Scientist: A loop glutamate of the thiamine biosynthesis protein ThiS, from Succinivibrionaceae, sits against our antibody Fv.

The target sequence is: MQIIYNHETVEVPEGQTLKDFLAARGVATYGCAAACNEEIIPKTMWESFTLKEGMKLDVFSLVAGG

The starting design is: VH: QVQLVQSGAEVKKPGASVKVSCKGSGYSIKKSVIHWVRQAPGQRLEWIGEILPSFGPAYYNQKFKGRVTLTVDISASTAYMELSSLRSEDTAVYYCARLQLSEDFHFYLDVWGQGTLVTVSS VL: DVVMTQSPLSLPVTPGEPASISCRSSQSELDEDEDHDLNWYLQKPGQSPQLLIYGISDRASGVPDRFSGSGSGTDFTLKISRVEAEDVGVYYCMQTSDSAYTFGQGTKVEIK

The two are predicted to dock like this:
């Protein structure tokens, strides 16, 4: 199935959780936040939050520097 | 101007269920996670669970072992907490609260309901 | 599961004097891939909790600057530089982690 990850269409396994999606892409989970369809997903739910076809996933991170 | 207004106090017998409502105003309820927290007399605050309004999944403190159900009626701007198989230890003030995310990605509960006293006695 | 331990549990203070409340997380080692954060709430007598501090040290809107938070790792502190009568109540820390939201036992601050 496909989702829109940070403005890019990507292919994901059906039933993949948000936590497993980020882990498969080597994204560190500390220092970031995630929203699906503009709704903030608290980190306590990342392990159980299942991605679905056509979702817009935005992952935000603090970048060192200024 | 953002408010969470809860339903009134309830008295229940052991084994019954209670459903507490939490009506949001001054903001769009579908945009914010709602938490539920309780406080037994003289005890600490205890986290019950949280619910995503639009997607519908809730995440629960395992202590409640499937006795709690959280729901949201977006059209009524109201969140609900139902607790079943009540025991005397469930006597507490139950609060709803709104989760917010800061620009630096800190989560916090910024607006709390006034609390709903649930008394469980035989 | 994380346990949050506050000290002291009861804190009688003289108005105008400083107060300090400690909060310690049972998470004895920081996992470099794990986030956690610390907030402080005040519950005044007969009221629901209200946010004081989020992100360890950031004051919520409308909170006077006599309140300050600090800490790192497993040890966190809330300080009141000069206690006023309106500051009485129970202070709770709350840790947010990837798996739970955990409150401390509360510290009851009262005027002696």
């Amino acid at each position: 199935m496909q989702i829109i990850y940070n403005h890019e269409t990507v292919e994901v396994p059906e039933g993949q959780t948000l936590k497993d999606f980020l882990a498969a892409r080597g994204v560190a989970t500390y220092g970031c936040a995630a929203a699906c369809n503009e709704e903030i997903i608290p980190k306590t739910m990342w392990e159980s939050f299942t991605l679905k076809e056509g979702m817009k996933l935005d992952v935000f991170s603090l970048v060192a520097g200024g | 101007q953002v408010q969470l207004v809860q339903s009134g106090a309830e008295v229940k017998k052991p084994g019954a269920s209670v459903k507490v409502s939490c009506k949001g105003s001054g903001y769009s309820i579908k945009k914010s996670v709602i938490h539920w927290v309780r406080q037994a007399p003289g005890q600490r605050l205890e986290w019950i669970g949280e619910i995503l309004p639009s997607f519908g999944p809730a995440y629960y403190n395992q202590k409640f072992k499937g006795r709690v159900t959280l729901t949201v009626d977006i059209s009524a701007s109201t969140a609900y907490m139902e607790l079943s198989s009540l025991r005397s230890e469930d006597t507490a003030v139950y609060y709803c609260a709104r989760l917010q995310l800061s620009e630096d990605f800190h989560f916090y509960l910024d607006v709390w309901g006034q609390g709903t006293l649930v008394t469980v006695s035989s | 599961d994380v346990v949050m331990t506050q000290s002291p549990l009861s804190l009688p203070v003289t108005p105008g004097e400083p107060a300090s409340i400690s909060c310690r997380s049972s998470q004895s080692e920081l996992d470099e891939d794990e986030d956690h954060d610390l907030n402080w709430y005040l519950q005044k007598p007969g009221q629901s909790p209200q946010l004081l501090i989020y992100g360890i040290s950031d004051r919520a809107s409308g909170v006077p600057d006599r309140f300050s938070g600090s800490g790192s790792g497993t040890d966190f502190t809330l300080k009141i530089s000069r206690v006023e009568a309106e500051d009485v109540g129970v202070y709770y820390c709350m840790q947010t982690s990837d798996s739970a939201y955990t409150f401390g036992q509360g510290t009851k601050v009262e005027i002696k």

How do they meet?

Colleague: Numbering sequentially along each chain, that is target Glu39, hydrogen-bonded to VH Ser54. CDR-H2 also covers target Ile41, Met45 and Phe49, CDR-H3 reaches target Phe60, and CDR-L1 meets target Lys43. None of these antibodies has been made or assayed, so structures and outcomes alike are predictions.

Scientist: Is there any binding benefit from VH Leu52His with VL Ser97Gly?

Colleague: None, the pair is a large predicted liability. VH Leu52, in CDR-H2, lies against target Glu39, Ile41, Met45 and Phe49, while VL Ser97 only grazes target Thr44. Polar histidine may suit that mostly greasy patch poorly, but the variant cannot be placed reliably, and neither substitution is isolated.

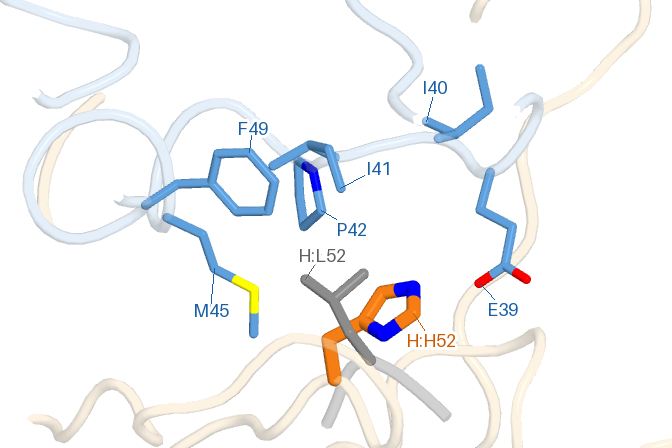
VH Leu52His near target Ile41, Met45 and Phe49, with the old side chain gray, the new one orange and target residues blue. Dashes in these pictures mark polar contacts in a single prediction; the discussion ignores those that don't recur across predictions.

Scientist: Does VH Tyr59Phe with VL Ser97Arg bind more strongly than the parent sequence, our best so far?

Colleague: No, predicted binding weakens. Without its hydroxyl, the CDR-H2 ring keeps target Met45 but trades Thr44 for Ser48. The CDR-L3 arginine finds no lasting partner for its charge. Either change could be responsible.

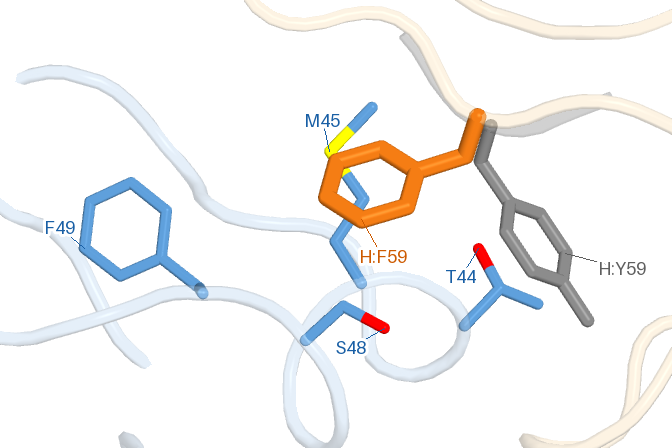
VH Tyr59Phe beside target Thr44, Met45 and Ser48.

Scientist: How does VH Ile51Phe with VL Asp33Val and Asp35His rank?

Colleague: Below the parent sequence in predicted binding. In CDR-L1, VL Asp35 forms a salt bridge with target Lys43 and a hydrogen bond to the target Gly31 backbone; histidine retains only the packing against target Tyr30. VL Val33 loses a backbone hydrogen bond to target Thr29, while VH 51 stays peripheral. I suspect the lost polar links.

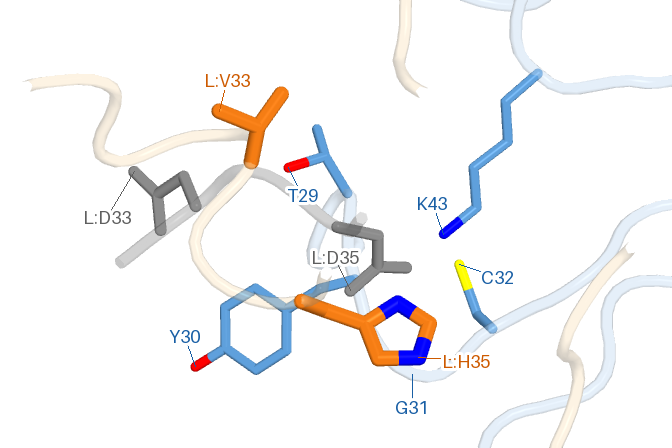
VL Asp35His and Asp33Val near target Thr29, Tyr30, Gly31 and Lys43.

Scientist: Quick check on VH Pro53Gly: gain, loss, or wash?

Colleague: A predicted wash. Glycine, which has the amide hydrogen proline lacks, makes a backbone hydrogen bond to target Glu39. However, VH Phe55 slips off target Cys36, Asn37 and Glu39, perhaps cancelling the benefit.

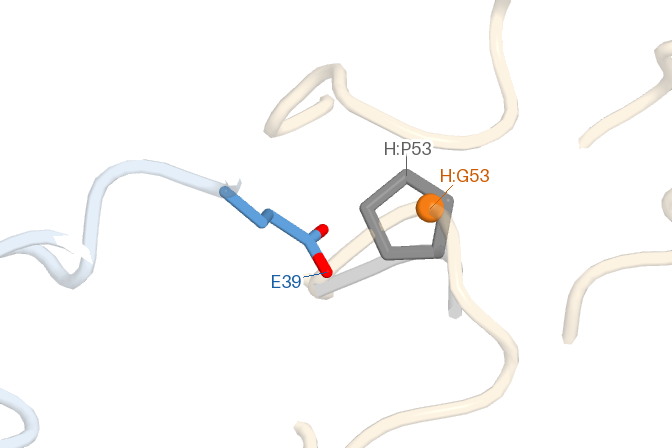
VH Pro53Gly beside target Glu39.

Scientist: With VH Phe105Leu, is binding tightened or loosened?

Colleague: Tightened, by the look of the prediction, and this becomes the parent sequence. The CDR-H3 leucine gives up target Gly31 but keeps Cys32, Ala33, Phe60, Ser61 and Leu62, and VH Leu101 now reaches target Phe60. A smaller hydrophobic side chain may let the loop settle more snugly.

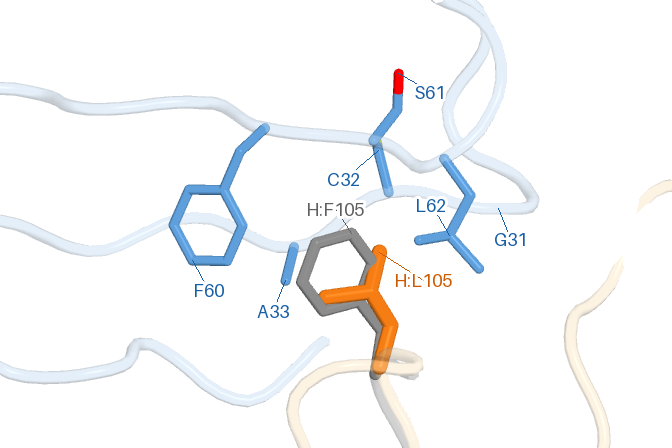
VH Phe105Leu among target Cys32, Ala33, Phe60 and Leu62.

Scientist: Any benefit from VH Lys31Tyr?

Colleague: No benefit and no harm is predicted. This CDR-H1 position exchanges a salt bridge with target Glu38 for packing against it. Exposed salt bridges often contribute little, since water competes for both charges.

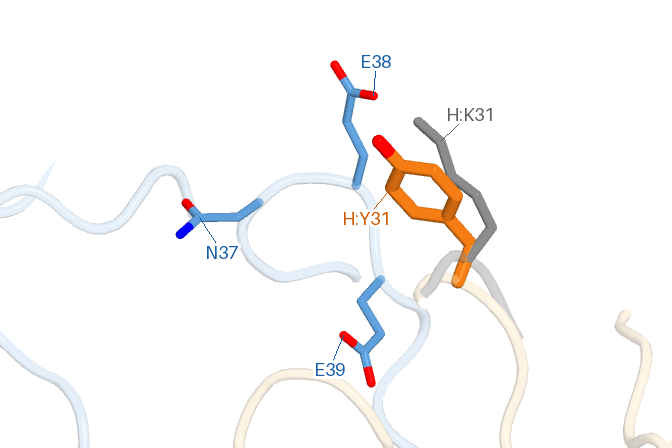
VH Lys31Tyr near target Asn37, Glu38 and Glu39.

Scientist: Do VH Lys31Arg and Asp104Gly with VL Asp58Thr strengthen binding?

Colleague: No, computed binding matches the parent sequence. Arginine keeps the charge but only brushes target Glu38 and Ile40, again suggesting a dispensable salt bridge. VH 104 skims target Leu62 either way, and VL 58 stays off the interface.

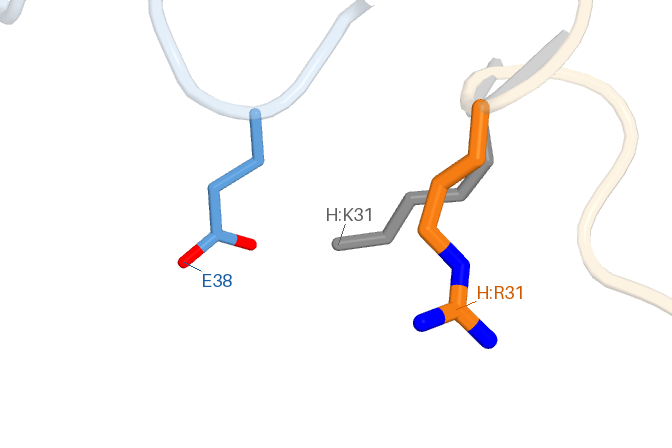
VH Lys31Arg beside target Glu38.

Scientist: Where does VH Lys31Gly with VL Ser99Tyr stand?

Colleague: Level with the parent sequence, as modelled. Glycine abandons target Glu38 altogether, and the CDR-L3 tyrosine, despite its bulk, grazes target Thr44 just as serine does. We still carry only VH Phe105Leu.

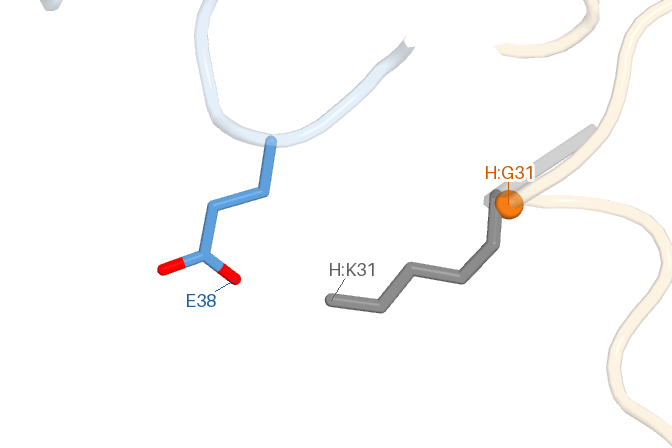
VH Lys31Gly beside target Glu38.

Scientist: VH Ser32Asn with Pro53Thr: gain, loss, or wash?

Colleague: A predicted gain, and both enter the parent sequence. VH Asn32 edges up to target Glu39, VH Thr53 and Phe55 form backbone hydrogen bonds to it, and VH Lys31 packs against target Glu38 and Glu39. In exchange, VH Leu52 loses some packing and VH Ser54 its side-chain hydrogen bond. Glycine at VH 53 also bonds to that glutamate without a gain, so the wider rearrangement may matter, though neither substitution can be credited alone.

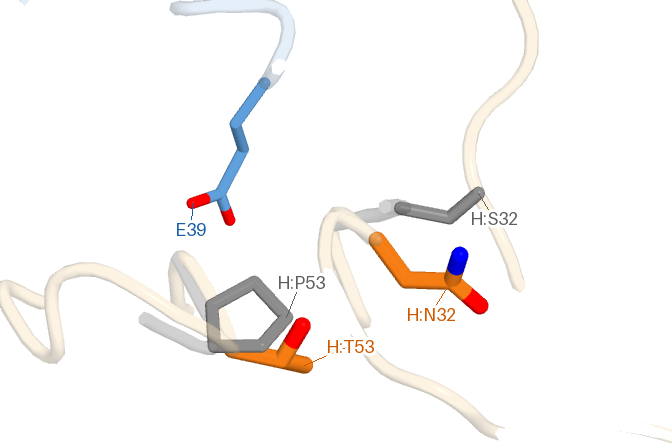
VH Pro53Thr and Ser32Asn around target Glu39.

Scientist: Do VH Thr53Tyr and Leu105Phe with VL Tyr101His tighten or loosen binding?

Colleague: They loosen it greatly, in the prediction. VH Tyr53 keeps the backbone bond to target Glu39, though VH Phe55 loses its own, and VL His101 still rests on target Thr44. VH Phe105 regains its original contacts, undoing an earlier improvement. That probably contributes, but the contacts don't explain so large a drop.

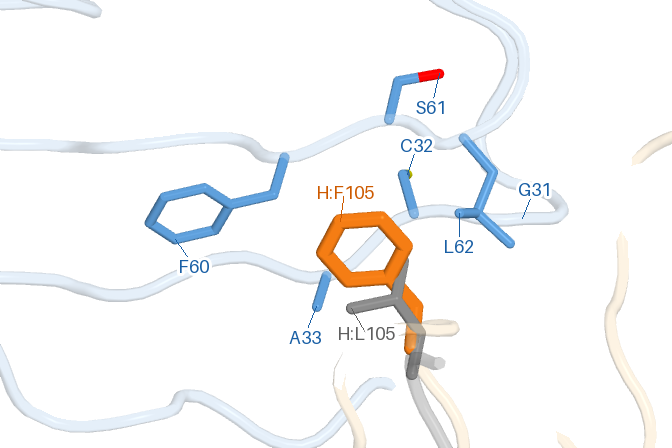
VH Leu105Phe among target Gly31, Cys32, Phe60 and Leu62.

Scientist: Is anything gained from VH Phe107Tyr with VL Glu34Val?

Colleague: Nothing gained or lost in expected binding. The more polar CDR-H3 ring shifts from target Ile40 to Lys43, while VH Val33 picks up that isoleucine, possibly compensating. The VL substitution gives up only a faint touch on target Tyr30.

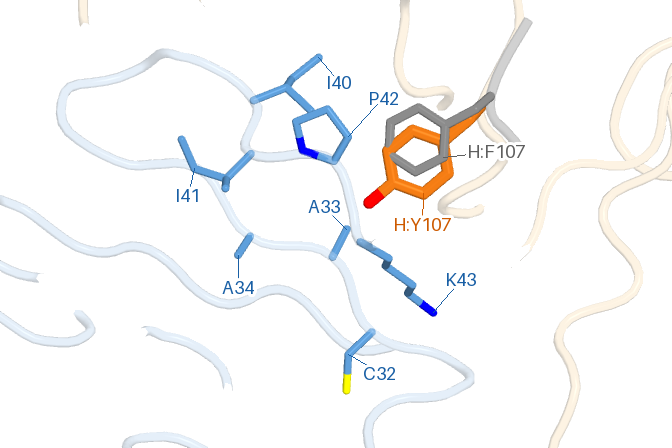
VH Phe107Tyr near target Ile40, Pro42 and Lys43.

Scientist: Does stronger binding result from VH Asn32Lys, Phe55Arg and Leu99Trp?

Colleague: No, modelled binding weakens. VH Phe55 nestles among target Cys36, Asn37, Glu39, Ile41, Phe49 and Met55, whereas arginine holds on to nothing. VH Lys32 remains marginal, and VH Trp99 adds target Ile40 to the Pro42 contact as VH Phe107 loses that isoleucine. Vacating the largely hydrophobic patch is the likeliest cause, although this trial doesn't isolate it.

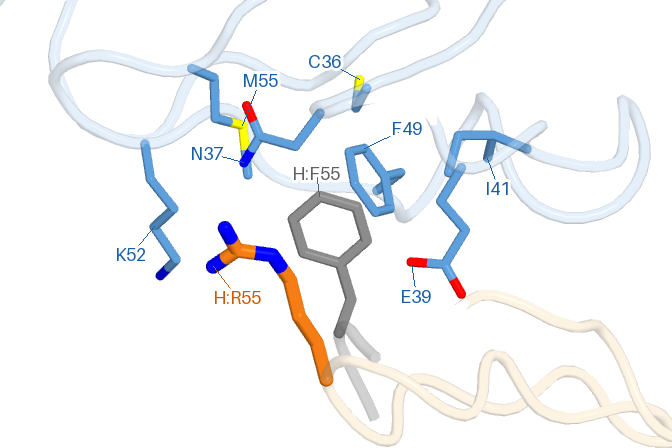
VH Phe55Arg near target Cys36, Ile41, Phe49 and Met55.

Scientist: How should VH Leu105Tyr be ranked?

Colleague: Below the parent sequence, by prediction. Tyrosine keeps target Phe60, Ser61 and Leu62 but loses Cys32. Leucine now beats both aromatics in single substitutions, suggesting that this surface prefers a compact aliphatic side chain.

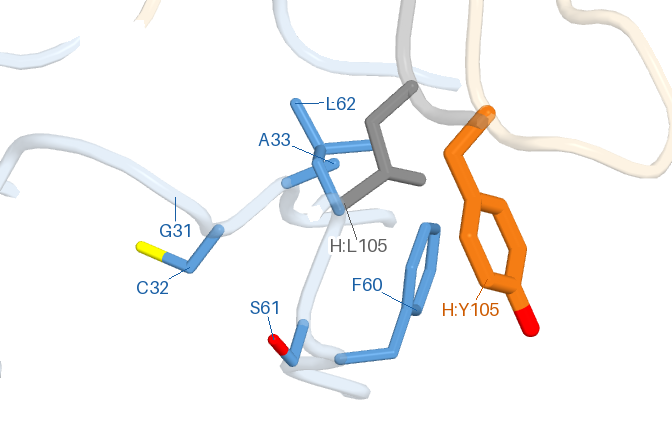
VH Leu105Tyr among target Cys32, Phe60, Ser61 and Leu62.

Scientist: What about VH Pro57Gly and Tyr59Asn with VL Asp33Phe: gain, loss, or wash?

Colleague: A computed wash. VH 57 still skims target Met45, and VH Asn59 keeps that methionine but loses target Thr44. VL Phe33 leans on target Thr29, which the aspartate only brushes, while some neighbouring packing on target Pro42 and Tyr30 disappears. So neither VH Tyr59 nor VL Asp33 looks indispensable, at least in this combination.

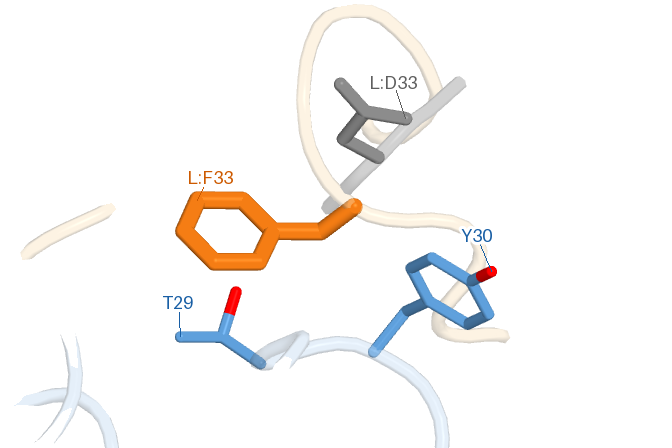
VL Asp33Phe beside target Thr29 and Tyr30.

Scientist: With VH Lys31Arg and Asp104Gly plus VL Ser99Thr, is binding tighter or looser?

Colleague: Seemingly neither, as predicted. VH Arg31 preserves the packing against target Glu38 and Glu39 but not the salt bridge. VH 104 and VL 99 remain at the fringe, near target Leu62 and Thr44 respectively. The parent sequence stands.

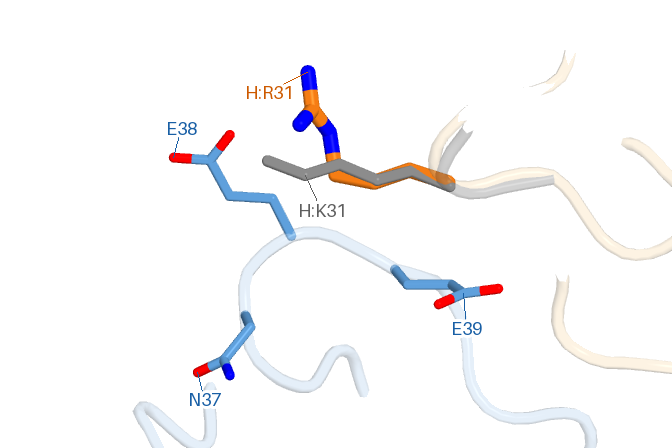
VH Lys31Arg near target Asn37, Glu38 and Glu39.

Scientist: Any binding benefit from VH Lys31Gly and Pro57Asp with VL Ser99Thr?

Colleague: Yes, a predicted benefit, and all three are kept. VH Gly31 relinquishes target Glu38, and VL Thr99 still only grazes target Thr44. VH Asp57 packs against target Phe49, where proline merely skims Met45. Target Glu39 regains its bond to the VH Ser54 side chain and loses the one to the VH Phe55 backbone. Since the other two substitutions appear in neutral trials, VH Pro57Asp is a plausible contributor, perhaps by relaxing CDR-H2, but it is never tried alone.

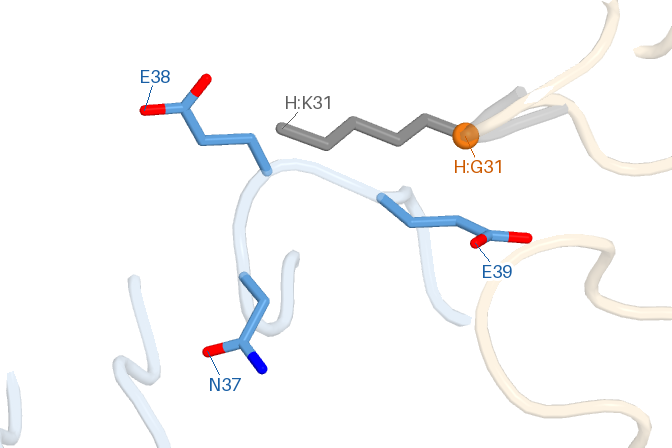
VH Lys31Gly near target Asn37, Glu38 and Glu39.

Scientist: Which design is best overall?

Colleague: That one, carrying VH Lys31Gly, Ser32Asn, Pro53Thr, Pro57Asp and Phe105Leu with VL Ser99Thr. It is predicted to bind far better than the start, with a confidently modelled interface.

Its sequence is: VH: QVQLVQSGAEVKKPGASVKVSCKGSGYSIKGNVIHWVRQAPGQRLEWIGEILTSFGDAYYNQKFKGRVTLTVDISASTAYMELSSLRSEDTAVYYCARLQLSEDLHFYLDVWGQGTLVTVSS VL: DVVMTQSPLSLPVTPGEPASISCRSSQSELDEDEDHDLNWYLQKPGQSPQLLIYGISDRASGVPDRFSGSGSGTDFTLKISRVEAEDVGVYYCMQTSDTAYTFGQGTKVEIK

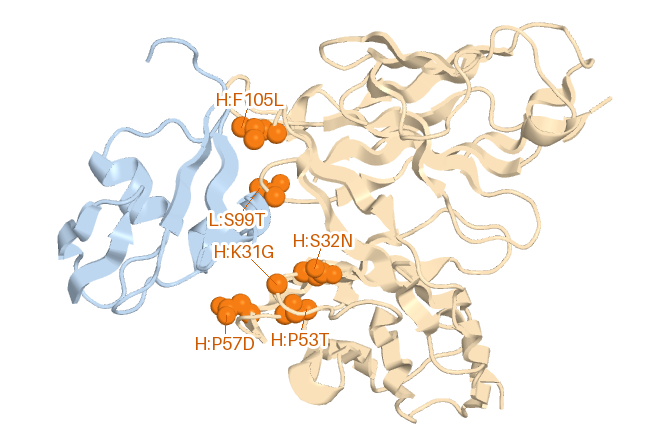
The final complex, with the target pale blue, the binder pale orange and side chains that differ from the start as orange spheres.

Scientist: So what does this target want from a binder?

Colleague: The predictions favor hydrophobic cover on two patches: VH Leu52 and Phe55 around target Phe49, and leucine at VH 105 against target Cys32, Phe60 and Leu62. They also favor a CDR-H2 that hydrogen-bonds to target Glu39 through VH Thr53 and Ser54, accompanied by VH Asn32 and Asp57. The best design keeps acidic partners as well, VL Asp35 for target Lys43 and VH Glu50 for target Thr44, though VH Glu50 is never varied. A salt bridge from VH 31 to target Glu38 appears optional.

They argue against phenylalanine or tyrosine at VH 105. More tentatively, because those substitutions come in groups, they argue against polar or charged replacements at VH 52 and 55, and against removing the negative charge at VL 35.